# Sequential mutation of a nanobody against a DUF4232 domain-containing protein

The target was a DUF4232 domain-containing protein from Rhodanobacteraceae. All structures and binding effects described here were computed, not measured.

Target sequence: MLALLAMTALAAAPATVPASPCRAETLALRTDGENGNFDGMSHGGTRLIVRNTGSSDCLLPGLPTVIFLDADGKTLATERKAPAGMHPGPVVLPVRLAPGAEASTPLRWVSGEVYDDSRCVSIARVRVRYGAKALVEGPASGRICAPGDAPAAVEQPPLSLTK

Starting nanobody, numbered sequentially along the chain as shown: QVQLQESGGGLVQPGGSLRLSCAASGRIPDDYFTSWFRQAPGKEREFVATAFSNSAEKFYADSVQGRFTVSRDNAKNTVYLQMNSLKPEDTAVYYCAIIRYINTGSFYVYWGQGTQVTVSS

Predicted starting complex, target first:
Amino acid sequence: MLALLAMTALAAAPATVPASPCRAETLALRTDGENGNFDGMSHGGTRLIVRNTGSSDCLLPGLPTVIFLDADGKTLATERKAPAGMHPGPVVLPVRLAPGAEASTPLRWVSGEVYDDSRCVSIARVRVRYGAKALVEGPASGRICAPGDAPAAVEQPPLSLTK
Amino acid sequence: QVQLQESGGGLVQPGGSLRLSCAASGRIPDDYFTSWFRQAPGKEREFVATAFSNSAEKFYADSVQGRFTVSRDNAKNTVYLQMNSLKPEDTAVYYCAIIRYINTGSFYVYWGQGTQVTVSS
């Protein structure tokens, strides 16, 4: 029974990888404190991890919008702080996620009352927006602080593939 | 090989609008996406927006979300960037790029020449 030669002769053609955005329902979002690796005297953070649970390759932007929410579901005012990069680094391209692959970024913020008028809030969830309707949400934790009513700064490098 | 030509840049007052075009010609890849990037003096080239050839979904940088709209005219092989509510910090050379992923871990990027956008009073 050996019409199977065609299956084994399926040489690895240089296939064009589909250039499609990830669908939100095929993404899972989590955070990982890395056993306290992000915890400092007045600093906090977490690793934000996005996994492709679908069956096809897909793309995410390298710097998606990250939104934190408290336990009541209220959006916390934050502002992304990009790493200081003056010249000439590689451009931040969309990240390609194979099925089961993950991309992540280490997020960092101020977690202590280091300001004269510190305002601190507890993070309960994180939301990632990467298109007008493309939104994925997952659990998160941490304490984040800002001066007064100012948005809290969150240092967010581009997503990178894990492993 | 594909060739890209940007147009539509210029000088505009804060709060104003511009529409950039990126016209593709030559041998256009079958499966690709088009991204806009920008580079301000003294800064790295940064991502702005992405339009896909095979999806209506769009990506936007956080700094332009809600103000810029990317769109695609497949018949003309042209991608547009509508820039509204312009701010001085949007001043940059804007580049379009066609990006085509091949196999695992590699891709091709085809860059345009760039078009200057200046937002000043």

## 1. T50Y

T50Y, in CDR2, was likely a wash by prediction, and the starting design stayed the parent. T50 had no steady contact with the target. Y50 rested on target residues P61 and P94, while D62 of the binder lost its packing against target T65. The new aromatic contact may simply have been offset by that loss.

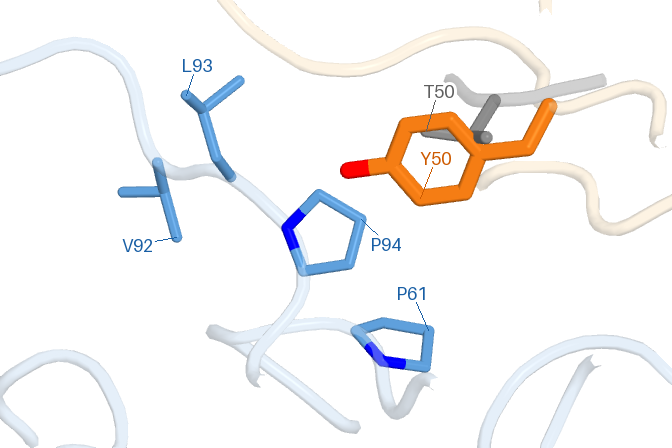
Close-up of T50Y, with the old side chain gray, the new one orange and target residues P61, V92, L93 and P94 blue. Throughout, dashed lines are the polar contacts of just the one model drawn; the text follows the consensus of the predictions, so the two can differ.

## 2. S55I

In the presence of S55I, also in CDR2, predicted binding to the target appeared diminished, so the mutation was not carried forward. In the parent, the small S55 sat against target P21. The model could not place I55 with confidence, and that contact was lost. Isoleucine is bulkier than serine, and probably fitted less well beside P21.

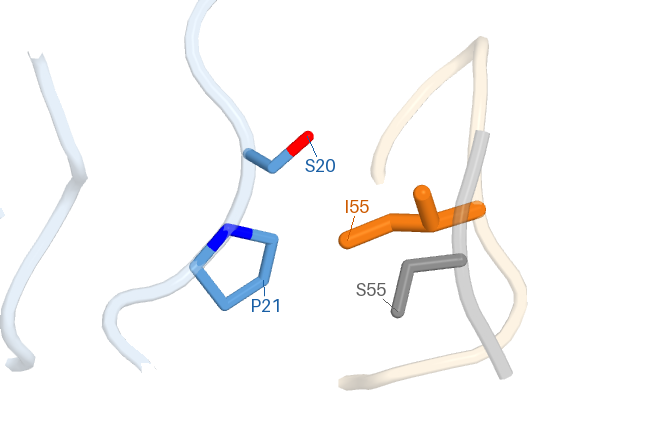
Close-up of S55I, with target residues S20 and P21.

## 3. K58R and Y101R

The way I see it, K58R together with Y101R was a predicted loss for binding, and the parent was kept. K58, in CDR2, had made only slight contact with target G131 and A132. Y101, in CDR3, had done far more: it packed on V17, L59 and R96 of the target, its side chain hydrogen-bonded to the backbone of P94, and its backbone paired with that of V17. Neither arginine was placed with confidence. Putting a positive charge near target R96 may have been unfavorable, but the pair does not show which mutation did the harm.

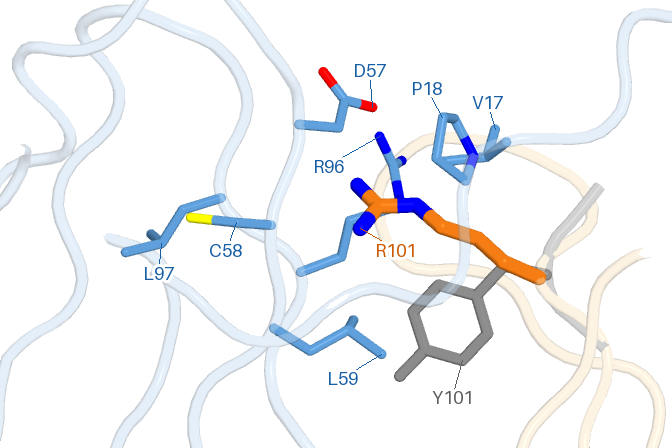
Close-up of Y101R, laid onto the earlier design's pose, with target residues V17, P18, D57, C58, L59, R96 and L97.

## 4. Y101K

Versus the parent, the Y101K variant was probably the weaker binder, and the parent again stood. This mutation tested position 101 alone. The tyrosine's contacts with V17, L59, P94 and R96 of the target were as described above, and K101 had no reliable placement to replace them. Lysine has no aromatic ring and, like arginine, brings a positive charge towards R96; either could account for the predicted loss.

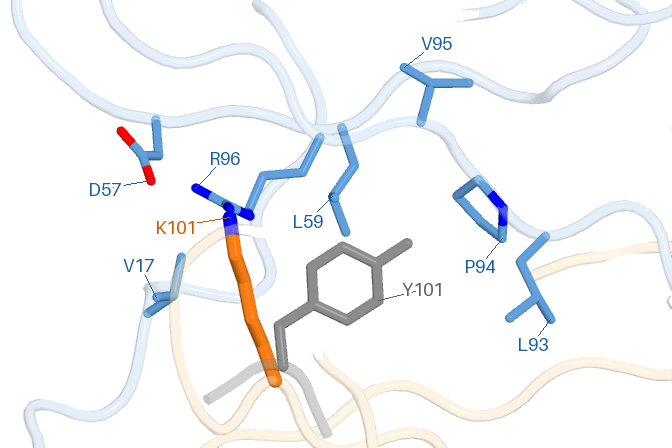
Close-up of Y101K, laid onto the earlier design's pose, with target residues V17, D57, L59, L93, P94, V95 and R96.

## 5. F107Y

For the CDR3 mutation F107Y, the predicted binding call was unchanged relative to the parent, which was retained. F107 packed on target L93, and Y107 did the same. Elsewhere, framework residue R45 of the binder lost its packing on target V91. The two aromatic side chains are close in size, which probably explains why they behaved alike; the added hydroxyl found no new partner.

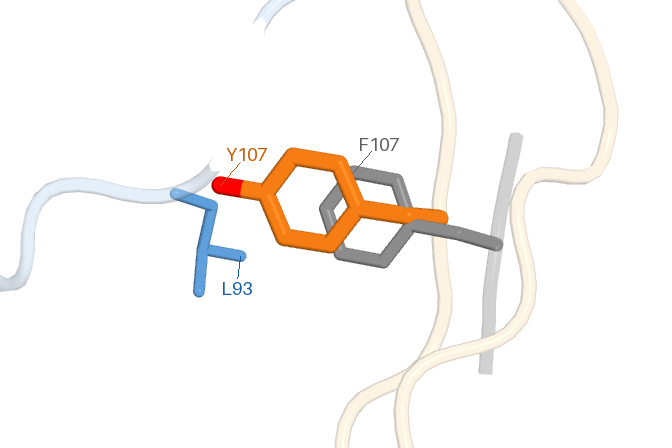
Close-up of F107Y, with target residue L93.

## 6. S55F

S55F was likely a setback by prediction, and the parent did not change. S55 had packed on target P21, whereas F55 could not be confidently positioned there. Phenylalanine, like isoleucine at this position, is much larger than serine, so excess bulk is a reasonable inference for both variants.

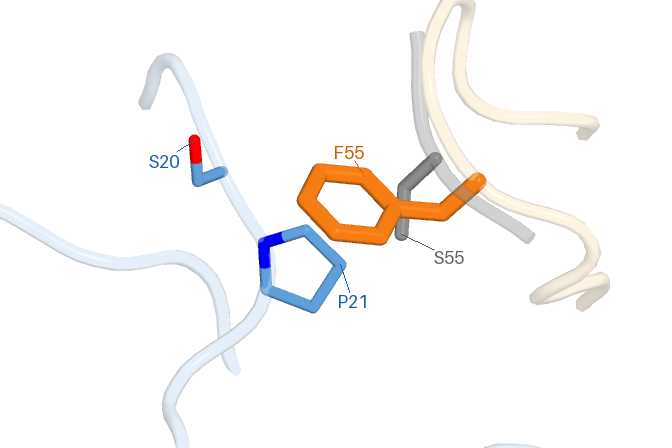
Close-up of S55F, with target residues S20 and P21.

## 7. K58H

In the presence of K58H, predicted binding to the target appeared enhanced by a large margin, and this variant became the new parent. The contacts do not explain the size of the effect. K58 had only grazed target G131 and A132, and H58 did no more. Histidine is smaller than lysine and usually carries less positive charge, but nothing in the modelled interface ties either property to the gain.

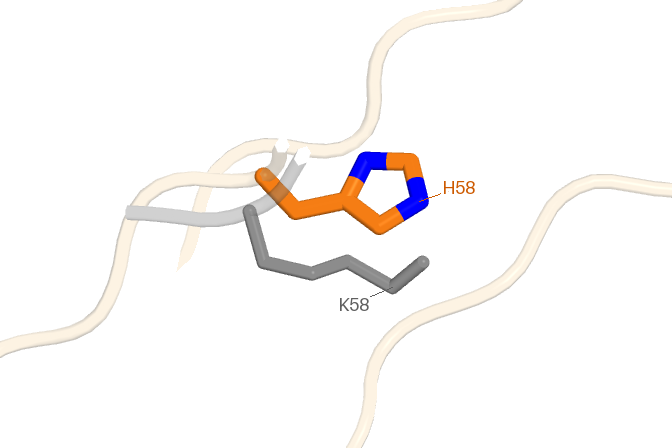
Close-up of K58H, with no target residue close enough to be drawn.

## 8. E57P

The way I see it, E57P, in CDR2 of the K58H parent, was a predicted loss for binding, and it was dropped. E57 had packed on target P21, and its side chain had hydrogen-bonded to the backbone of A132 and K133. P57 kept only a light contact with P21. Next to it, A56 gained packing on P21 while S55 lost it. Proline's side chain has no polar group with which to replace the glutamate's hydrogen bonds, a likely reason for the decline.

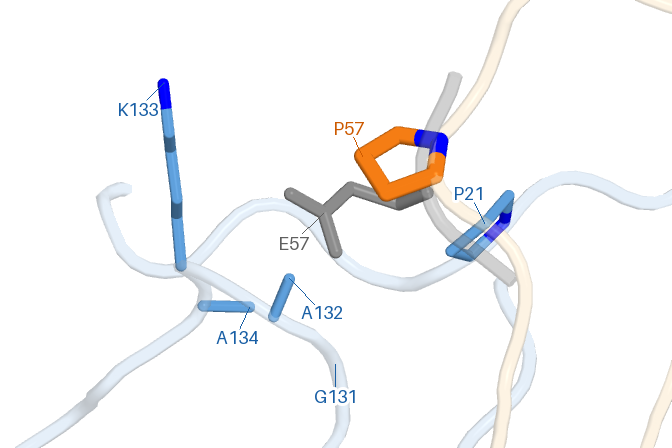
Close-up of E57P in the K58H parent, with target residues P21, G131, A132, K133 and A134.

## 9. Y101Q

Versus the parent, the Y101Q variant was probably the weaker binder, so Y101 was retained. In this parent, Y101 packed on target L59 and R96, and its side chain hydrogen-bonded to the backbone of P94. Q101 instead packed on R96 and formed a hydrogen bond with it, giving up L59 and P94. Binder V109 gained packing on target L93, but F33 lost A19 and F37 lost L93. Glutamine is polar and uncharged, so charge alone cannot explain the predicted losses at position 101; the missing aromatic ring is common to all of them.

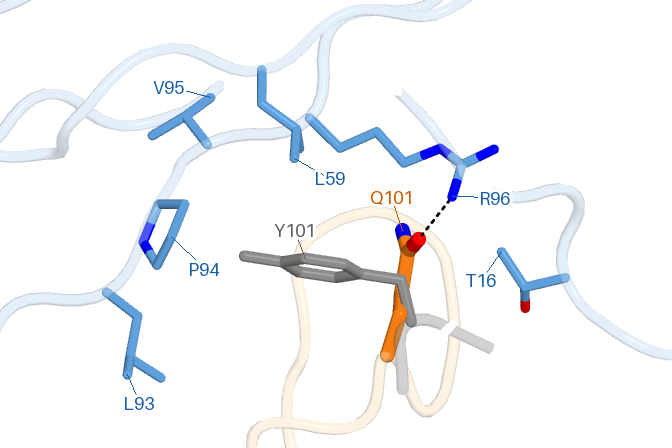
Close-up of Y101Q, with target residues T16, L59, L93, P94, V95 and R96.

## 10. F33Y and F59V

For F33Y in CDR1 combined with F59V in CDR2, the predicted binding call was weakened relative to the parent, which remained in place. Y33 kept the packing of F33 on target A19 and L59 and added a side-chain hydrogen bond to the backbone of A19, but lost P94. F59 had covered P21, L59, L60, P61, P94 and Y130 of the target; V59 held only P21 and P61. Binder Q65 gained packing on G131 and V109 on L93, while E57 lost P21. The smaller valine's reduced coverage is a plausible cause, though the two mutations were not separated.

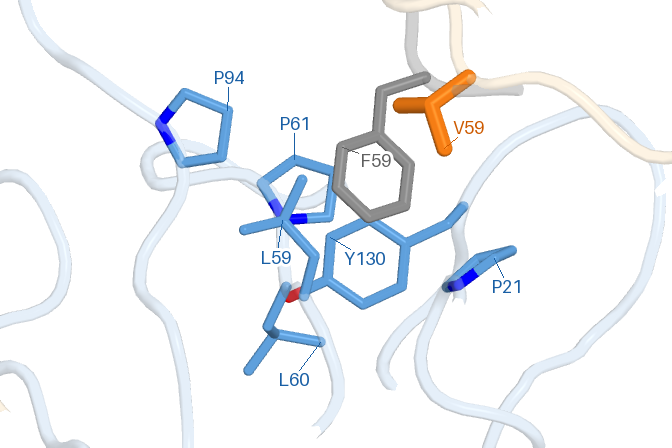
Close-up of F59V, with target residues P21, L59, L60, P61, P94 and Y130.

## 11. N54Q

N54Q, in CDR2, was likely a wash by prediction, and N54 was kept. The asparagine had made slight contact with target P18, A19 and S20. The longer Q54 packed more firmly on P18. Both side chains are polar amides, and the extra reach apparently added little.

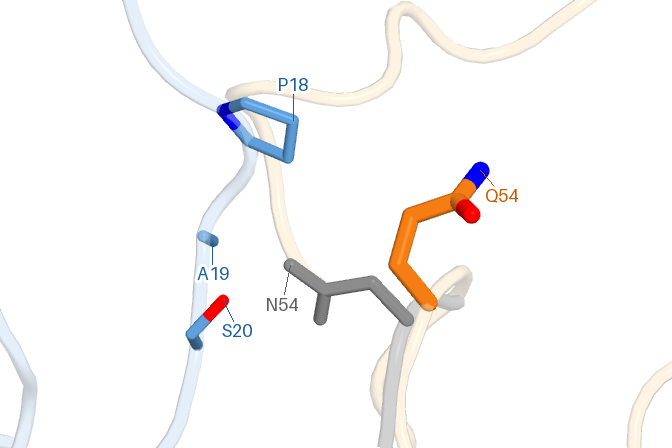
Close-up of N54Q, with target residues P18, A19 and S20.

## 12. N54S and T104I

In the presence of N54S and T104I, predicted binding to the target appeared unaffected, and neither mutation was adopted. S54 made the same slight contacts with target P18, A19 and S20 as N54 had. In CDR3, I104 grazed target L161 just as T104 had. The unchanged contacts are consistent with the result, although two small opposing effects could also have cancelled.

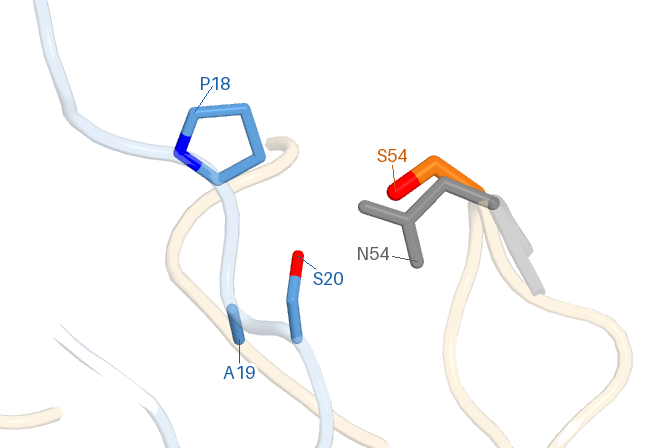
Close-up of N54S, with target residues P18, A19 and S20.

## 13. S53R and F107E

The way I see it, S53R in CDR2 with F107E in CDR3 was a large predicted gain for binding, and the pair joined K58H in the new parent. S53 had no steady target contact; R53 packed on target P18. At position 107, glutamate still packed on L93, as phenylalanine had. Binder F47 gained P94 and V109 gained L93, while E57 lost its packing on P21. The longer arginine's added contact may have contributed, but the gain cannot be assigned to either mutation.

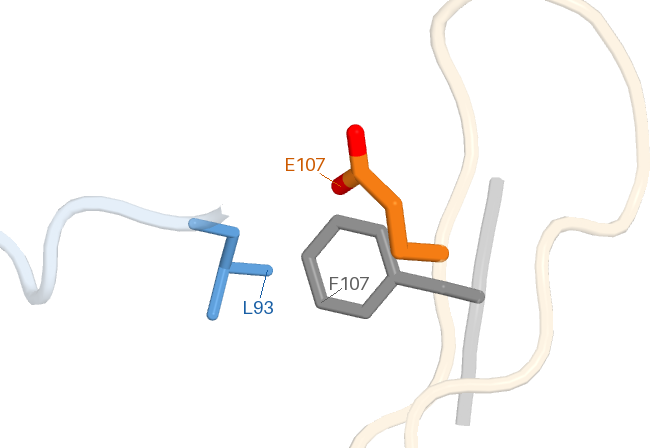
Close-up of F107E, with target residue L93.

## 14. E57P

Versus the new parent, the E57P variant was probably the weaker binder, as it had been in the earlier background, and E57 stayed. Here E57 made only light contact with target P21, A132 and K133, and P57 kept just the touch on P21. Binder N54 lost its packing on P18, and S55 lost P21. Because proline restricts the backbone, it may have disturbed the neighboring loop residues.

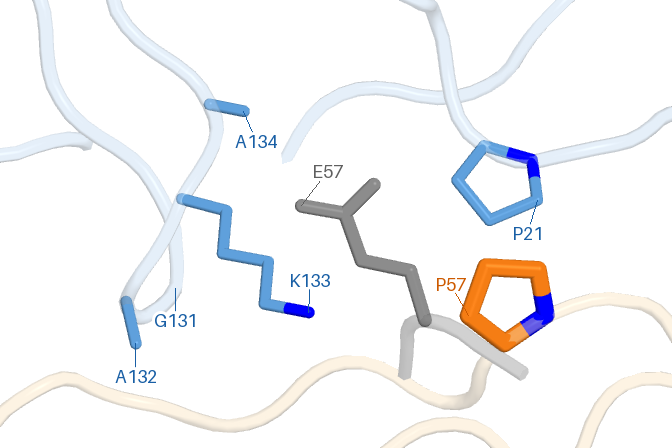
Close-up of E57P in the parent carrying S53R, K58H and F107E, with target residues P21, G131, A132, K133 and A134.

## 15. A56E

For A56E, in CDR2, the predicted binding call was unchanged relative to the parent, which was kept. Neither A56 nor E56 made steady contact with the target. A side chain without a partner there would be expected to matter little, even when it adds a charge.

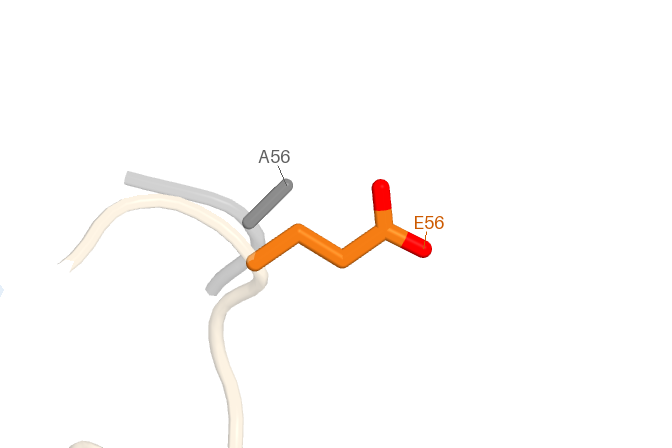
Close-up of A56E, with no target residue close enough to be drawn.

## 16. I99M

I99M, in CDR3, was likely a severe setback by prediction, and I99 was retained. I99 had only brushed target L93 and P94, whereas M99 packed on L93. Around it, however, binder F37 lost L93, F47 lost P94 and R53 lost P18. Methionine is longer and more flexible than isoleucine, and may have displaced its neighbors.

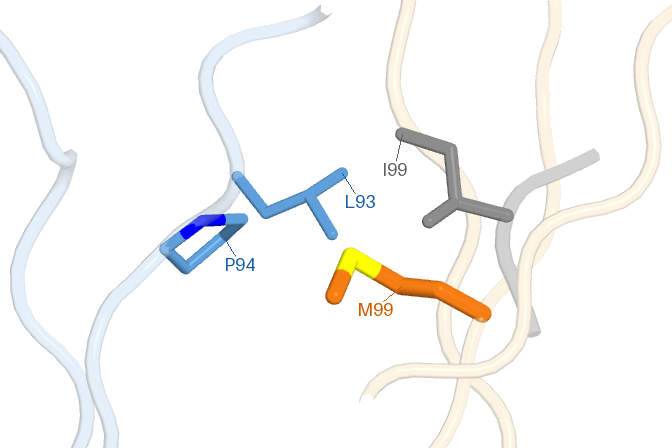
Close-up of I99M, with target residues L93 and P94.

## 17. F33V

In the presence of F33V, in CDR1, predicted binding to the target appeared enhanced, and the mutation was carried forward. F33 had packed on target A19 and L59; V33 kept only L59. Around it, D30 of the binder formed a backbone-to-backbone hydrogen bond with A19, F52 packed on A19, and the E57 side chain hydrogen-bonded to the backbone of A132. R53 and N54 both lost P18. The smaller valine may have let neighboring residues approach A19 more closely.

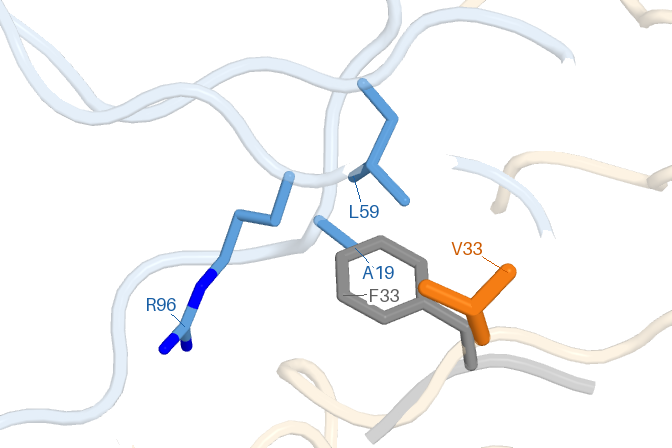
Close-up of F33V, with target residues A19, L59 and R96.

## The best design

The F33V variant was the overall best, predicted to bind far better than the starting design. It carried F33V, S53R, K58H and F107E.

Final nanobody sequence: QVQLQESGGGLVQPGGSLRLSCAASGRIPDDYVTSWFRQAPGKEREFVATAFRNSAEHFYADSVQGRFTVSRDNAKNTVYLQMNSLKPEDTAVYYCAIIRYINTGSEYVYWGQGTQVTVSS

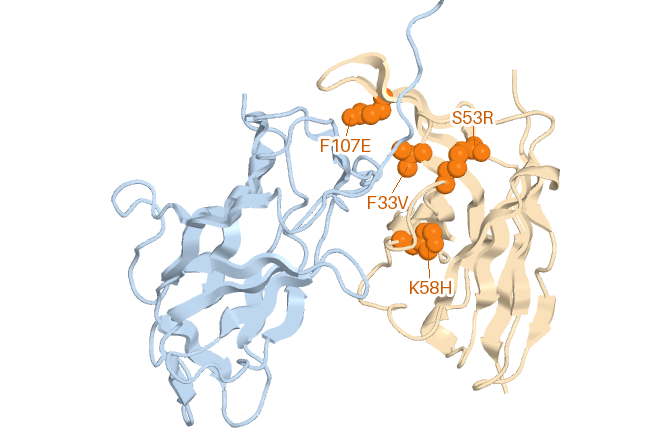
The whole final complex, with the target pale blue, the binder pale orange and the side chains that differ from the start shown as orange spheres.

## What this target wants from a binder

The predictions favored a largely hydrophobic interface with a few well-placed polar contacts. Y101 was central: it packed on target L59, P94 and R96 and hydrogen-bonded to the backbone of P94. Lysine and glutamine each weakened predicted binding there, as did arginine alongside K58R, so an aromatic residue with a hydroxyl is the safest choice.

In CDR2, position 55 favored a small side chain beside P21, and both isoleucine and phenylalanine should be avoided. Position 57 favored glutamate, which can reach the backbone of A132 and K133; proline lost in two backgrounds. F59 covered P21, L59, L60, P61 and Y130, and a large hydrophobic residue seems advisable, although valine was tested only alongside F33Y. Histidine was strongly favored over lysine at position 58, for reasons the contacts do not reveal.

Position 33 favored compact, hydrophobic valine over phenylalanine. At position 99, isoleucine was much preferred to methionine, even though methionine made the firmer contact. Gaining one contact is therefore poor evidence of improvement if its neighbors lose theirs.

Arginine at 53 and glutamate at 107 were favored as a pair, but their separate value remains unknown. Positions 50, 54 and 56 tolerated the changes tried, making them less promising places to seek large gains.